Interviewer: The target is a bacterial DUF488 family protein: MNIQIKRIYTAPSPSDGTRILVDRLWPRGLKKEDAKIDFWAKDVTPSNELRKWYHEDMEHRWDEFQRRYQNELNEHHEQLEQLRGMMEDKKVTLLTAAKNELRNHVIILKQLLEK

The starting nanobody, numbered sequentially along its chain, is: QVQLQESGGGLVQPGGSLRLSCAASGFTFSSYLMYWVRQAPEKGLEWVSTILADASNTYYKDSVKGRFTVSRDNAKNTLYLQMNSLKPEDAAQYYCATYVYTDGEYESYRGQGTQVTVSS

Computed backbone of the complex, before any changes:
């Protein structure tokens, strides 16, 4: 499996393979026709409650956010299976609007999808 | 407004075939990826197959790979699932599904389903 993470605002590339949006909210200022996404995997994103809670104090809440998000993902086996099936034979790029490339939910999702 | 209607289910013997259809309306069908999921009485919702908006790629759950074929006709706004070599484990309510984006909102849609029963 080869899973790449990119910000959704970075220009699409043919080398991206299947482009999957993994944010709960649609990226601000981006039209659907311009996004070039193949799939919006909304069910495997952090809940609105968890996202809001984390953003109140990202500096101190990263460790607990990881635990809570992993617990939420355990309840979405269907979409996780779908994502693994789409990654089996082809390159996939997970797309997010998140600015912090080292501490975001997509890092955790990628680790789970890779086992 | 978005409507998905599955059809083509029925009773078949093991090894038999069925072709499911999903009629779509209320959105620009050709712009959206479509997928099939199923639910057996004792199991949760299970992903079966996915097809990209332009049909350029298809994806299958391992247990149906080689037996099921997903396709779409964007001119007729219809999604299909050809199911061959059916097994008792394939018996389920089958749903077609999609995600439709509207002005900053993202909503999941699924039809009412069609029943597939496999018995000897």
């Amino acid at each position: 499996m080869n899973i790449q993470i990119k910000r959704i605002y970075t220009a699409p590339s043919p080398s991206d393979g299947t482009r999957i949006l993994v944010d709960r909210l649609w990226p601000r200022g981006l039209k659907k026709e311009d996004a070039k996404i193949d799939f919006w995997a909304k069910d495997v994103t952090p809940s609105n409650e968890l996202r809001k809670w984390y953003h109140e104090d990202m500096e101190h809440r990263w460790d607990e956010f990881q635990r809570r998000y992993q617990n939420e993902l355990n309840e979405h086996h269907e979409q996780l299976e779908q994502l693994r099936g789409m990654m089996e034979d082809k390159k996939v790029t997970l797309l997010t609007a998140a600015k912090n490339e080292l501490r975001n939910h997509v890092i955790i999702l990628k680790q789970l999808l890779e086992k | 407004q978005v409507q998905l209607q599955e059809s083509g289910g029925g009773l078949v013997q093991p090894g038999g075939s069925l072709r499911l259809s999903c009629a779509a309306s209320g959105f620009t069908f050709s712009s959206y990826l479509m997928y099939w999921v199923r639910q057996a009485p004792e199991k949760g919702l299970e992903w079966v197959s996915t097809i990209l908006a332009d049909a350029s790629n298809t994806y299958y759950k391992d247990s149906v790979k080689g037996r099921f074929t997903v396709s779409r006709d964007n001119a007729k706004n219809t999604l299909y699932l050809q199911m061959n070599s059916l097994k008792p484990e394939d018996a389920a309510q089958y749903y077609c599904a999609t995600y439709v984006y509207t002005d900053g909102e993202y909503e999941s849609y699924r039809g009412q389903g069609t029943q597939v029963t496999v018995s000897s």

Designer: Every structure here, and every judgment that an edit strengthens, weakens or preserves binding, is computed rather than measured.

Interviewer: Does the nanobody's Ser31Gly variant hold onto the target as well as before?

Designer: Yes, about as well in the prediction. Ser31, in CDR1, only grazes the target's Lys32, so little seems lost when glycine makes no lasting contact. The start remains the parent sequence, on which edits are made.

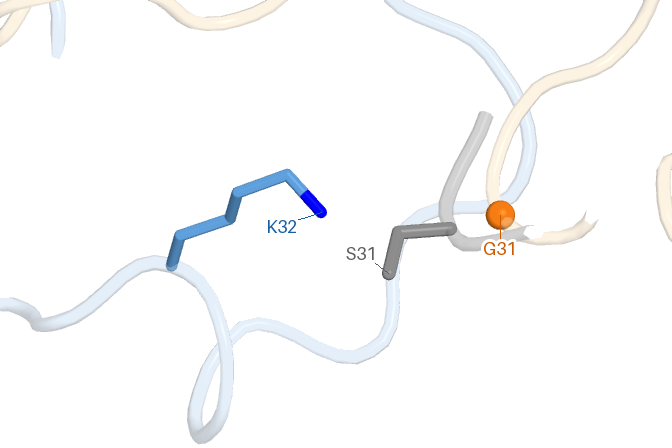
Ser31Gly beside target Lys32, with the old side chain gray, the new one orange and target residues blue. These views use one predicted model apiece and draw its polar contacts as dashes; the text follows the consensus of the predictions, so the two can differ.

Interviewer: Does Tyr59Leu gain or lose affinity?

Designer: It loses a great deal of predicted affinity. This CDR2 tyrosine hydrogen-bonds to target Thr18 and lies against Gly85, Met86 and Lys90. The variant has no reliable modelled placement, but leucine may cover that patch less well than a flat ring.

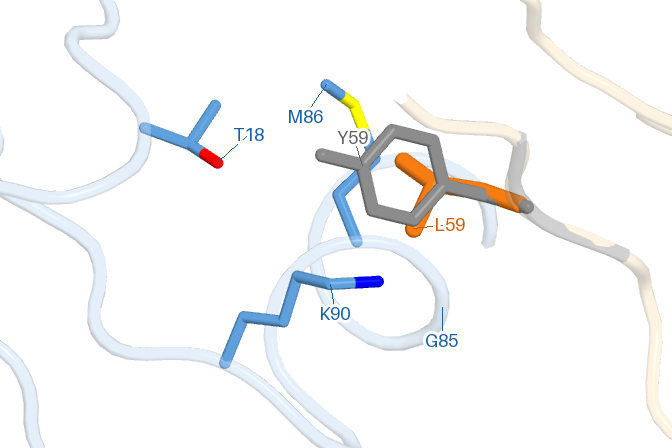
Tyr59Leu overlaid on the parent structure, with target Thr18, Gly85, Met86 and Lys90.

Interviewer: Should Tyr59Arg with Tyr106Gly be avoided?

Designer: Yes, predicted binding drops sharply. Besides the ring at 59, the pair removes a CDR3 ring that rests on target Trp40. The resulting complex is uncertain, and the blame cannot be divided.

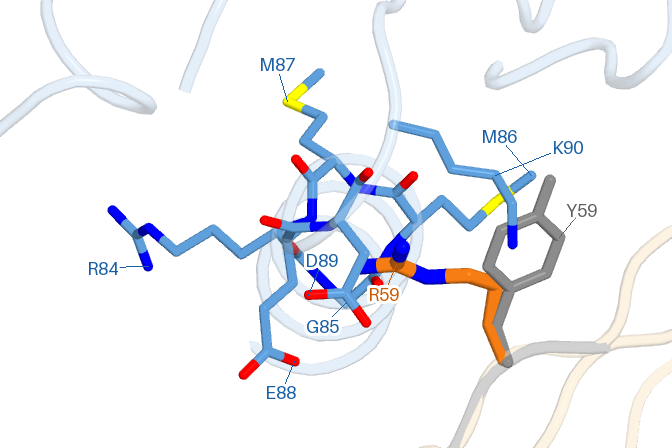
Tyr59Arg overlaid on the parent structure, near target Gly85, Met86 and Lys90.

Interviewer: What is the verdict on Tyr32Trp: tighter, looser or the same?

Designer: Looser, by prediction. Tyr32 in CDR1 leans against the target's Lys32. The larger indole may fit there less well, though no dependable structure confirms it.

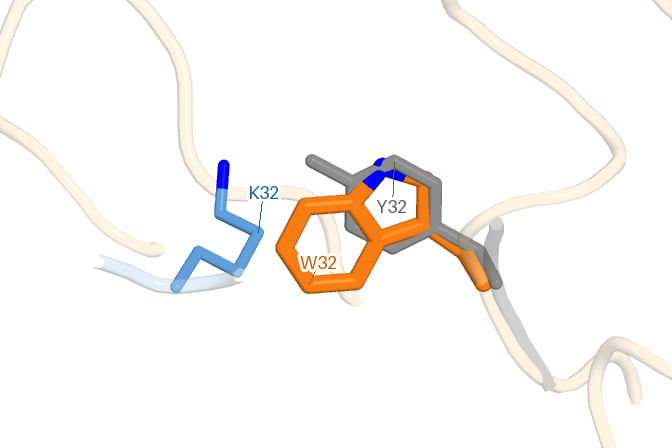
Tyr32Trp beside target Lys32.

Interviewer: Does the Ser108Arg variant hold on as well as the parent sequence?

Designer: Yes, and it is predicted to hold better. The CDR3 serine has no stable contact, whereas the long, positive arginine reaches target Asp43. That salt bridge apparently outweighs a lost hydrogen bond between binder Tyr99 and target Gln79. The edit is carried forward.

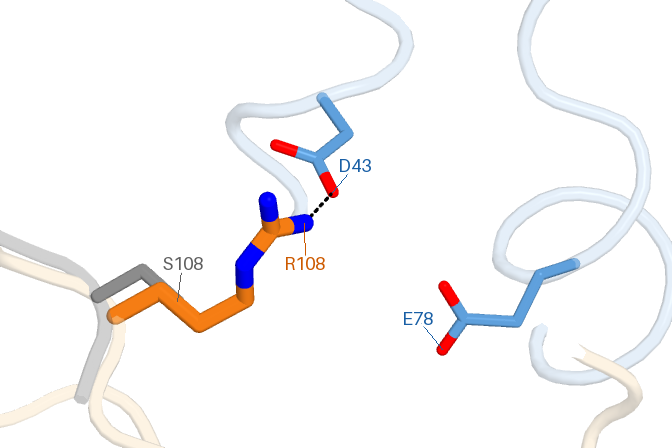
Ser108Arg with target Asp43 and Glu78.

Interviewer: Is affinity gained or lost with Tyr99Lys?

Designer: Computed affinity falls steeply. Tyr99 in CDR3 sits against target Phe39 and Lys42 and hydrogen-bonds to Asp43. The variant cannot be placed with confidence, but lysine removes the ring and may bring a positive charge too near Lys42.

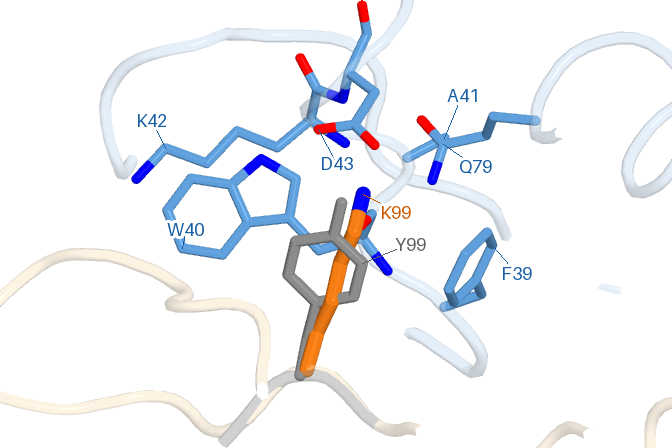
Tyr99Lys overlaid on the parent structure, near target Phe39, Lys42 and Asp43.

Interviewer: Is Leu33Ile with Tyr106Ile a pair to avoid?

Designer: Yes, modelled binding is far weaker, with no settled arrangement. Leu33 in CDR1 normally touches target Phe39, while the binder's Tyr106 meets target Trp26 and Trp40. This variant alone cannot say which edit does the damage.

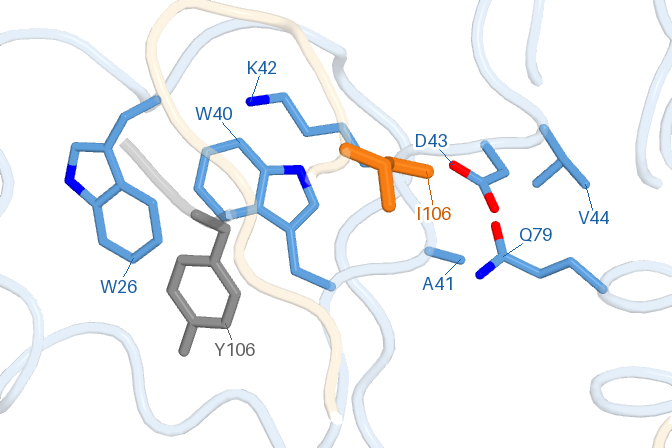
Tyr106Ile overlaid on the parent structure, near target Trp26, Trp40 and Lys42.

Interviewer: Is Thr50His tighter, looser or unchanged?

Designer: Much looser, the prediction says. The small CDR2 threonine hydrogen-bonds to target Gln82 and nestles against Met86. A histidine ring may crowd that helix, although its position is unresolved.

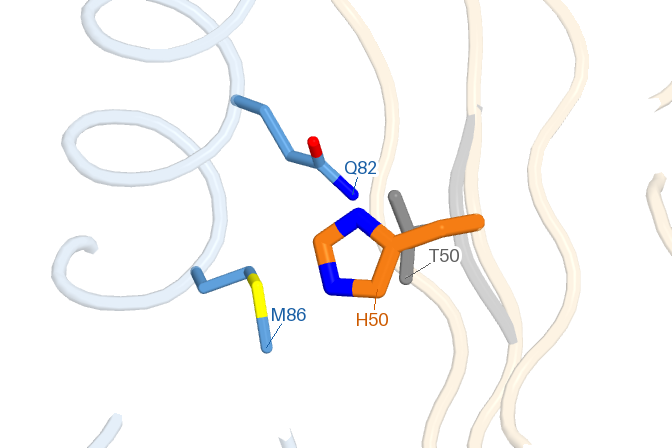
Thr50His overlaid on the parent structure, with target Gln82 and Met86.

Interviewer: Does Thr50Leu keep its hold?

Designer: No, it is expected to hold far less well, and no trustworthy complex emerges. Leucine is bulkier than threonine and cannot hydrogen-bond to target Gln82. Both replacements suggest a need for something small and polar.

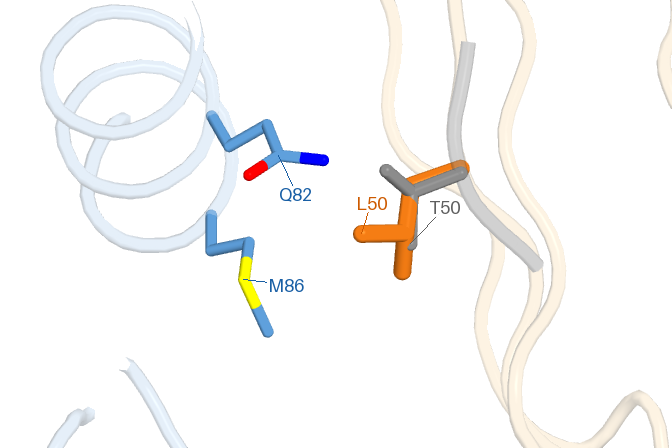
Thr50Leu with target Gln82 and Met86.

Interviewer: Does Leu33Tyr raise or lower affinity?

Designer: It lowers predicted affinity greatly. Leucine gives target Phe39 a compact, nonpolar partner. Tyrosine may be too long or too polar, though the new contacts are unknown.

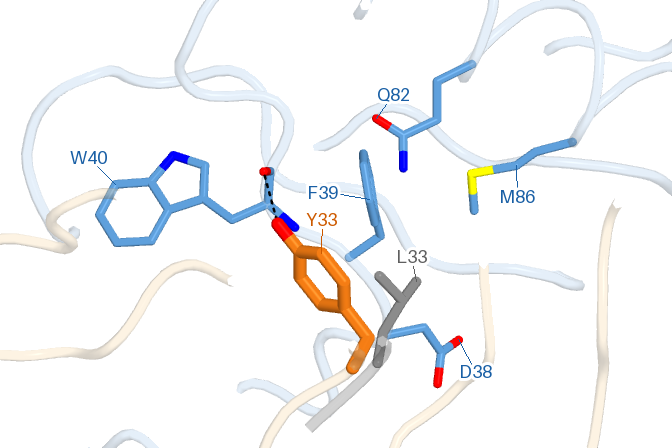
Leu33Tyr among target Asp38, Phe39, Gln82 and Met86.

Interviewer: Should Tyr106Ile on its own be avoided?

Designer: No, it boosts predicted binding and joins the parent sequence. Isoleucine gives up target Trp26 and a backbone hydrogen bond to Lys42, but fits against Trp40 and Lys42, perhaps more snugly. That points to Leu33Ile as the likely problem in the earlier pair.

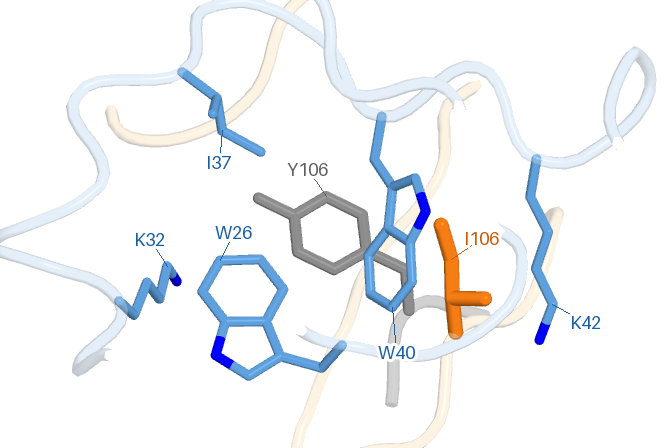
Tyr106Ile with target Trp26, Trp40 and Lys42.

Interviewer: What is the verdict on Tyr99Asn together with Tyr101Gln?

Designer: Tighter in the prediction, so both CDR3 edits are kept. Asn99 still touches target Phe39 but trades hydrogen bonds with Asp43 and Gln79 for one to the Trp40 backbone. Gln101 retains target Trp26 and Trp40 while releasing Lys32 and Ile37. Binder Glu107 gains a salt bridge to target Lys42, though CDR2 loses hydrogen bonds to target Thr18 and Lys90. The smaller amides may let CDR3 settle more closely.

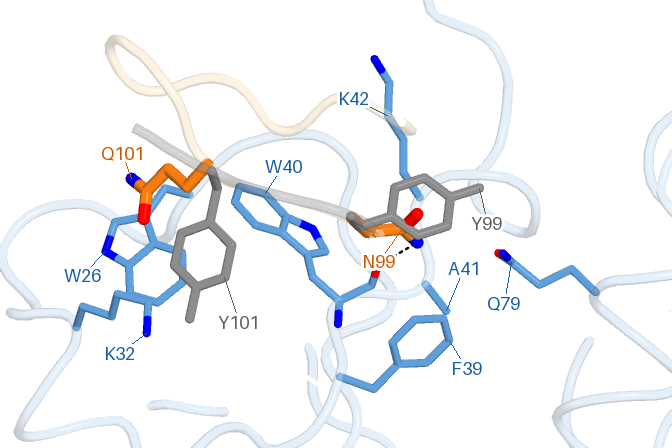
Tyr99Asn and Tyr101Gln with target Trp26, Phe39, Trp40 and Lys42.

Interviewer: Does a variant with Leu33His and Glu107Trp hold on as well?

Designer: No, its computed hold is far weaker and its placement uncertain. It replaces both the leucine against target Phe39 and the CDR3 glutamate paired with target Lys42. Either loss could matter.

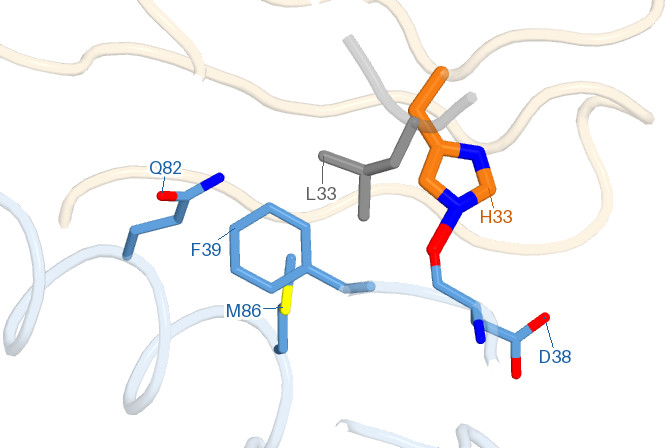
Leu33His among target Asp38, Phe39, Gln82 and Met86.

Interviewer: Does the reversal Asn99Tyr gain or lose affinity?

Designer: It loses much predicted affinity. Tyrosine recovers its hydrogen bonds to target Asp43 and Gln79, but the bond to the Trp40 backbone goes, as does binder Glu107's salt bridge. With Gln101 present in the binder, asparagine is clearly preferred.

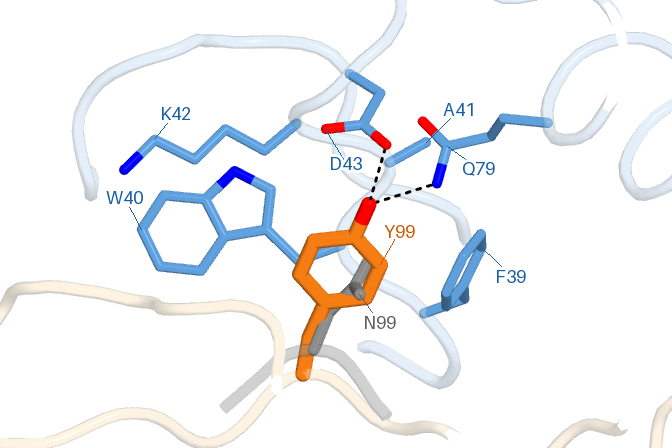
Asn99Tyr with target Phe39, Trp40, Asp43 and Gln79.

Interviewer: Is Ile106Gln an edit to avoid?

Designer: No, modelled binding improves, and this becomes the parent sequence. Glutamine stays against target Trp40 and hydrogen-bonds to its backbone, which isoleucine's side chain cannot do. Binder Glu105 now pairs with target Lys42, and binder Tyr59 regains target Thr18. These gains seem to outweigh the binder's Asn99 easing away from target Phe39 and Trp40.

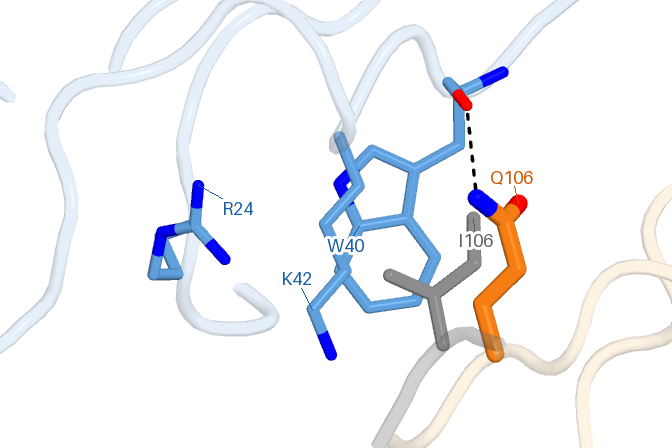
Ile106Gln with target Arg24, Trp40 and Lys42.

Interviewer: Tighter, looser or the same for Thr50Ile with Leu52Tyr?

Designer: Far looser as computed, with no convincing complex. Isoleucine lacks the hydroxyl that bonds to target Gln82, and tyrosine enlarges a CDR2 residue resting on target Asp38. Earlier variants make position 50 a suspect, but neither edit is isolated.

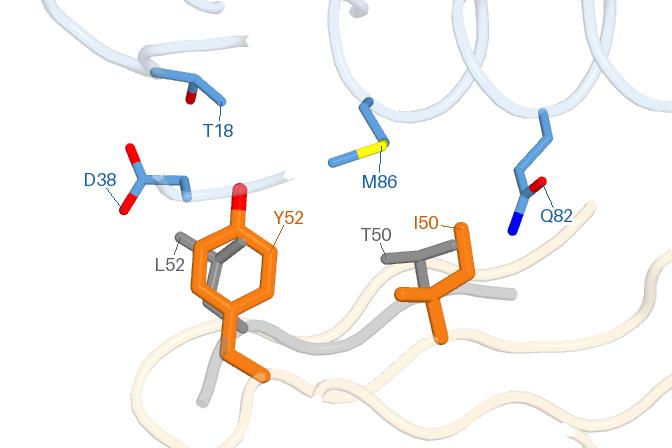
Thr50Ile and Leu52Tyr with target Thr18, Asp38, Gln82 and Met86.

Interviewer: Does Tyr59Phe hold on as well as before?

Designer: Yes, about equally in the prediction, so the parent sequence stays. Phenylalanine loses the hydrogen bond to target Thr18 but covers Gly85, Met86 and Lys90. The ring appears to matter more than the hydroxyl.

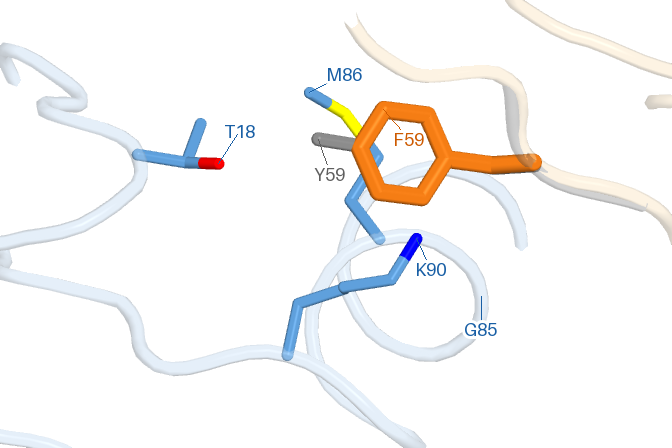
Tyr59Phe with target Thr18, Gly85, Met86 and Lys90.

Interviewer: Which way does affinity move with Asn99Ile?

Designer: Predicted affinity drops heavily. Asn99 now only brushes target Phe39 and Trp40, whereas isoleucine presses on Phe39. Elsewhere, binder Gln101 loses target Trp26 and Lys32, and binder Lys65 loses target Glu88. Other contacts form, however, so the size of the drop is not well explained.

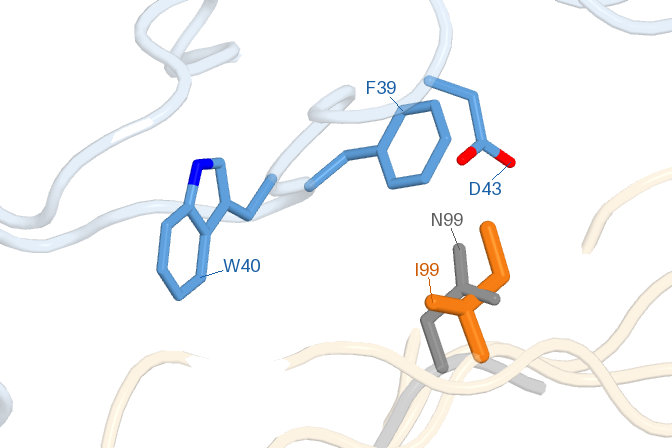
Asn99Ile with target Phe39, Trp40 and Asp43.

Interviewer: Should Ser31Leu with Tyr59Val be avoided?

Designer: Yes, expected binding drops. Leu31 finds no steady partner, and Val59 keeps target Gly85 and Met86 but loses Thr18. The salt bridge from binder Lys61 to target Glu81 also goes. Losing the ring is a plausible cause, though the edits are not separated.

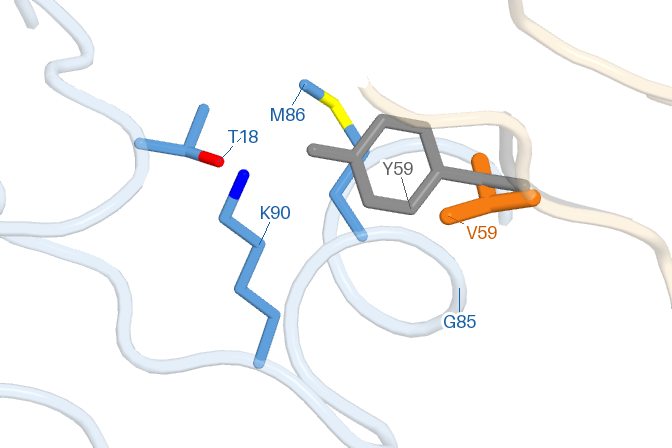
Tyr59Val with target Thr18, Gly85, Met86 and Lys90.

Interviewer: Which variant ranks highest overall?

Designer: The one carrying Tyr99Asn, Tyr101Gln, Tyr106Gln and Ser108Arg, which is predicted to bind far better than the start: QVQLQESGGGLVQPGGSLRLSCAASGFTFSSYLMYWVRQAPEKGLEWVSTILADASNTYYKDSVKGRFTVSRDNAKNTLYLQMNSLKPEDAAQYYCATNVQTDGEQERYRGQGTQVTVSS

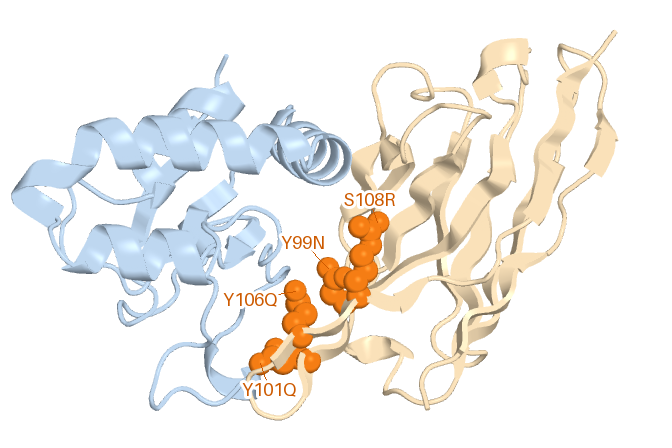
The final complex, with the target pale blue, the binder pale orange and side chains that differ from the start as orange spheres.

Interviewer: What does this target want from a binder?

Designer: Along the target helix from Glu78 to Glu88, the predictions favor a small, polar Thr50 and an aromatic ring at binder position 59. The framework adds packing through Val37 and Trp47, and salt bridges through Lys61 and Lys65. In CDR1, they favor keeping Tyr32 against target Lys32 and Leu33 against target Phe39.

In CDR3, they favor amides at 99, 101 and 106 around target Trp40, with a hydrogen bond to its backbone, and an acidic residue near target Lys42. Arginine suits position 108, pairing with target Asp43 at first and Glu78 in the final model.

They argue against extra bulk at binder positions 32 and 50, replacing Leu33, removing the ring at 59, and putting lysine or isoleucine at 99.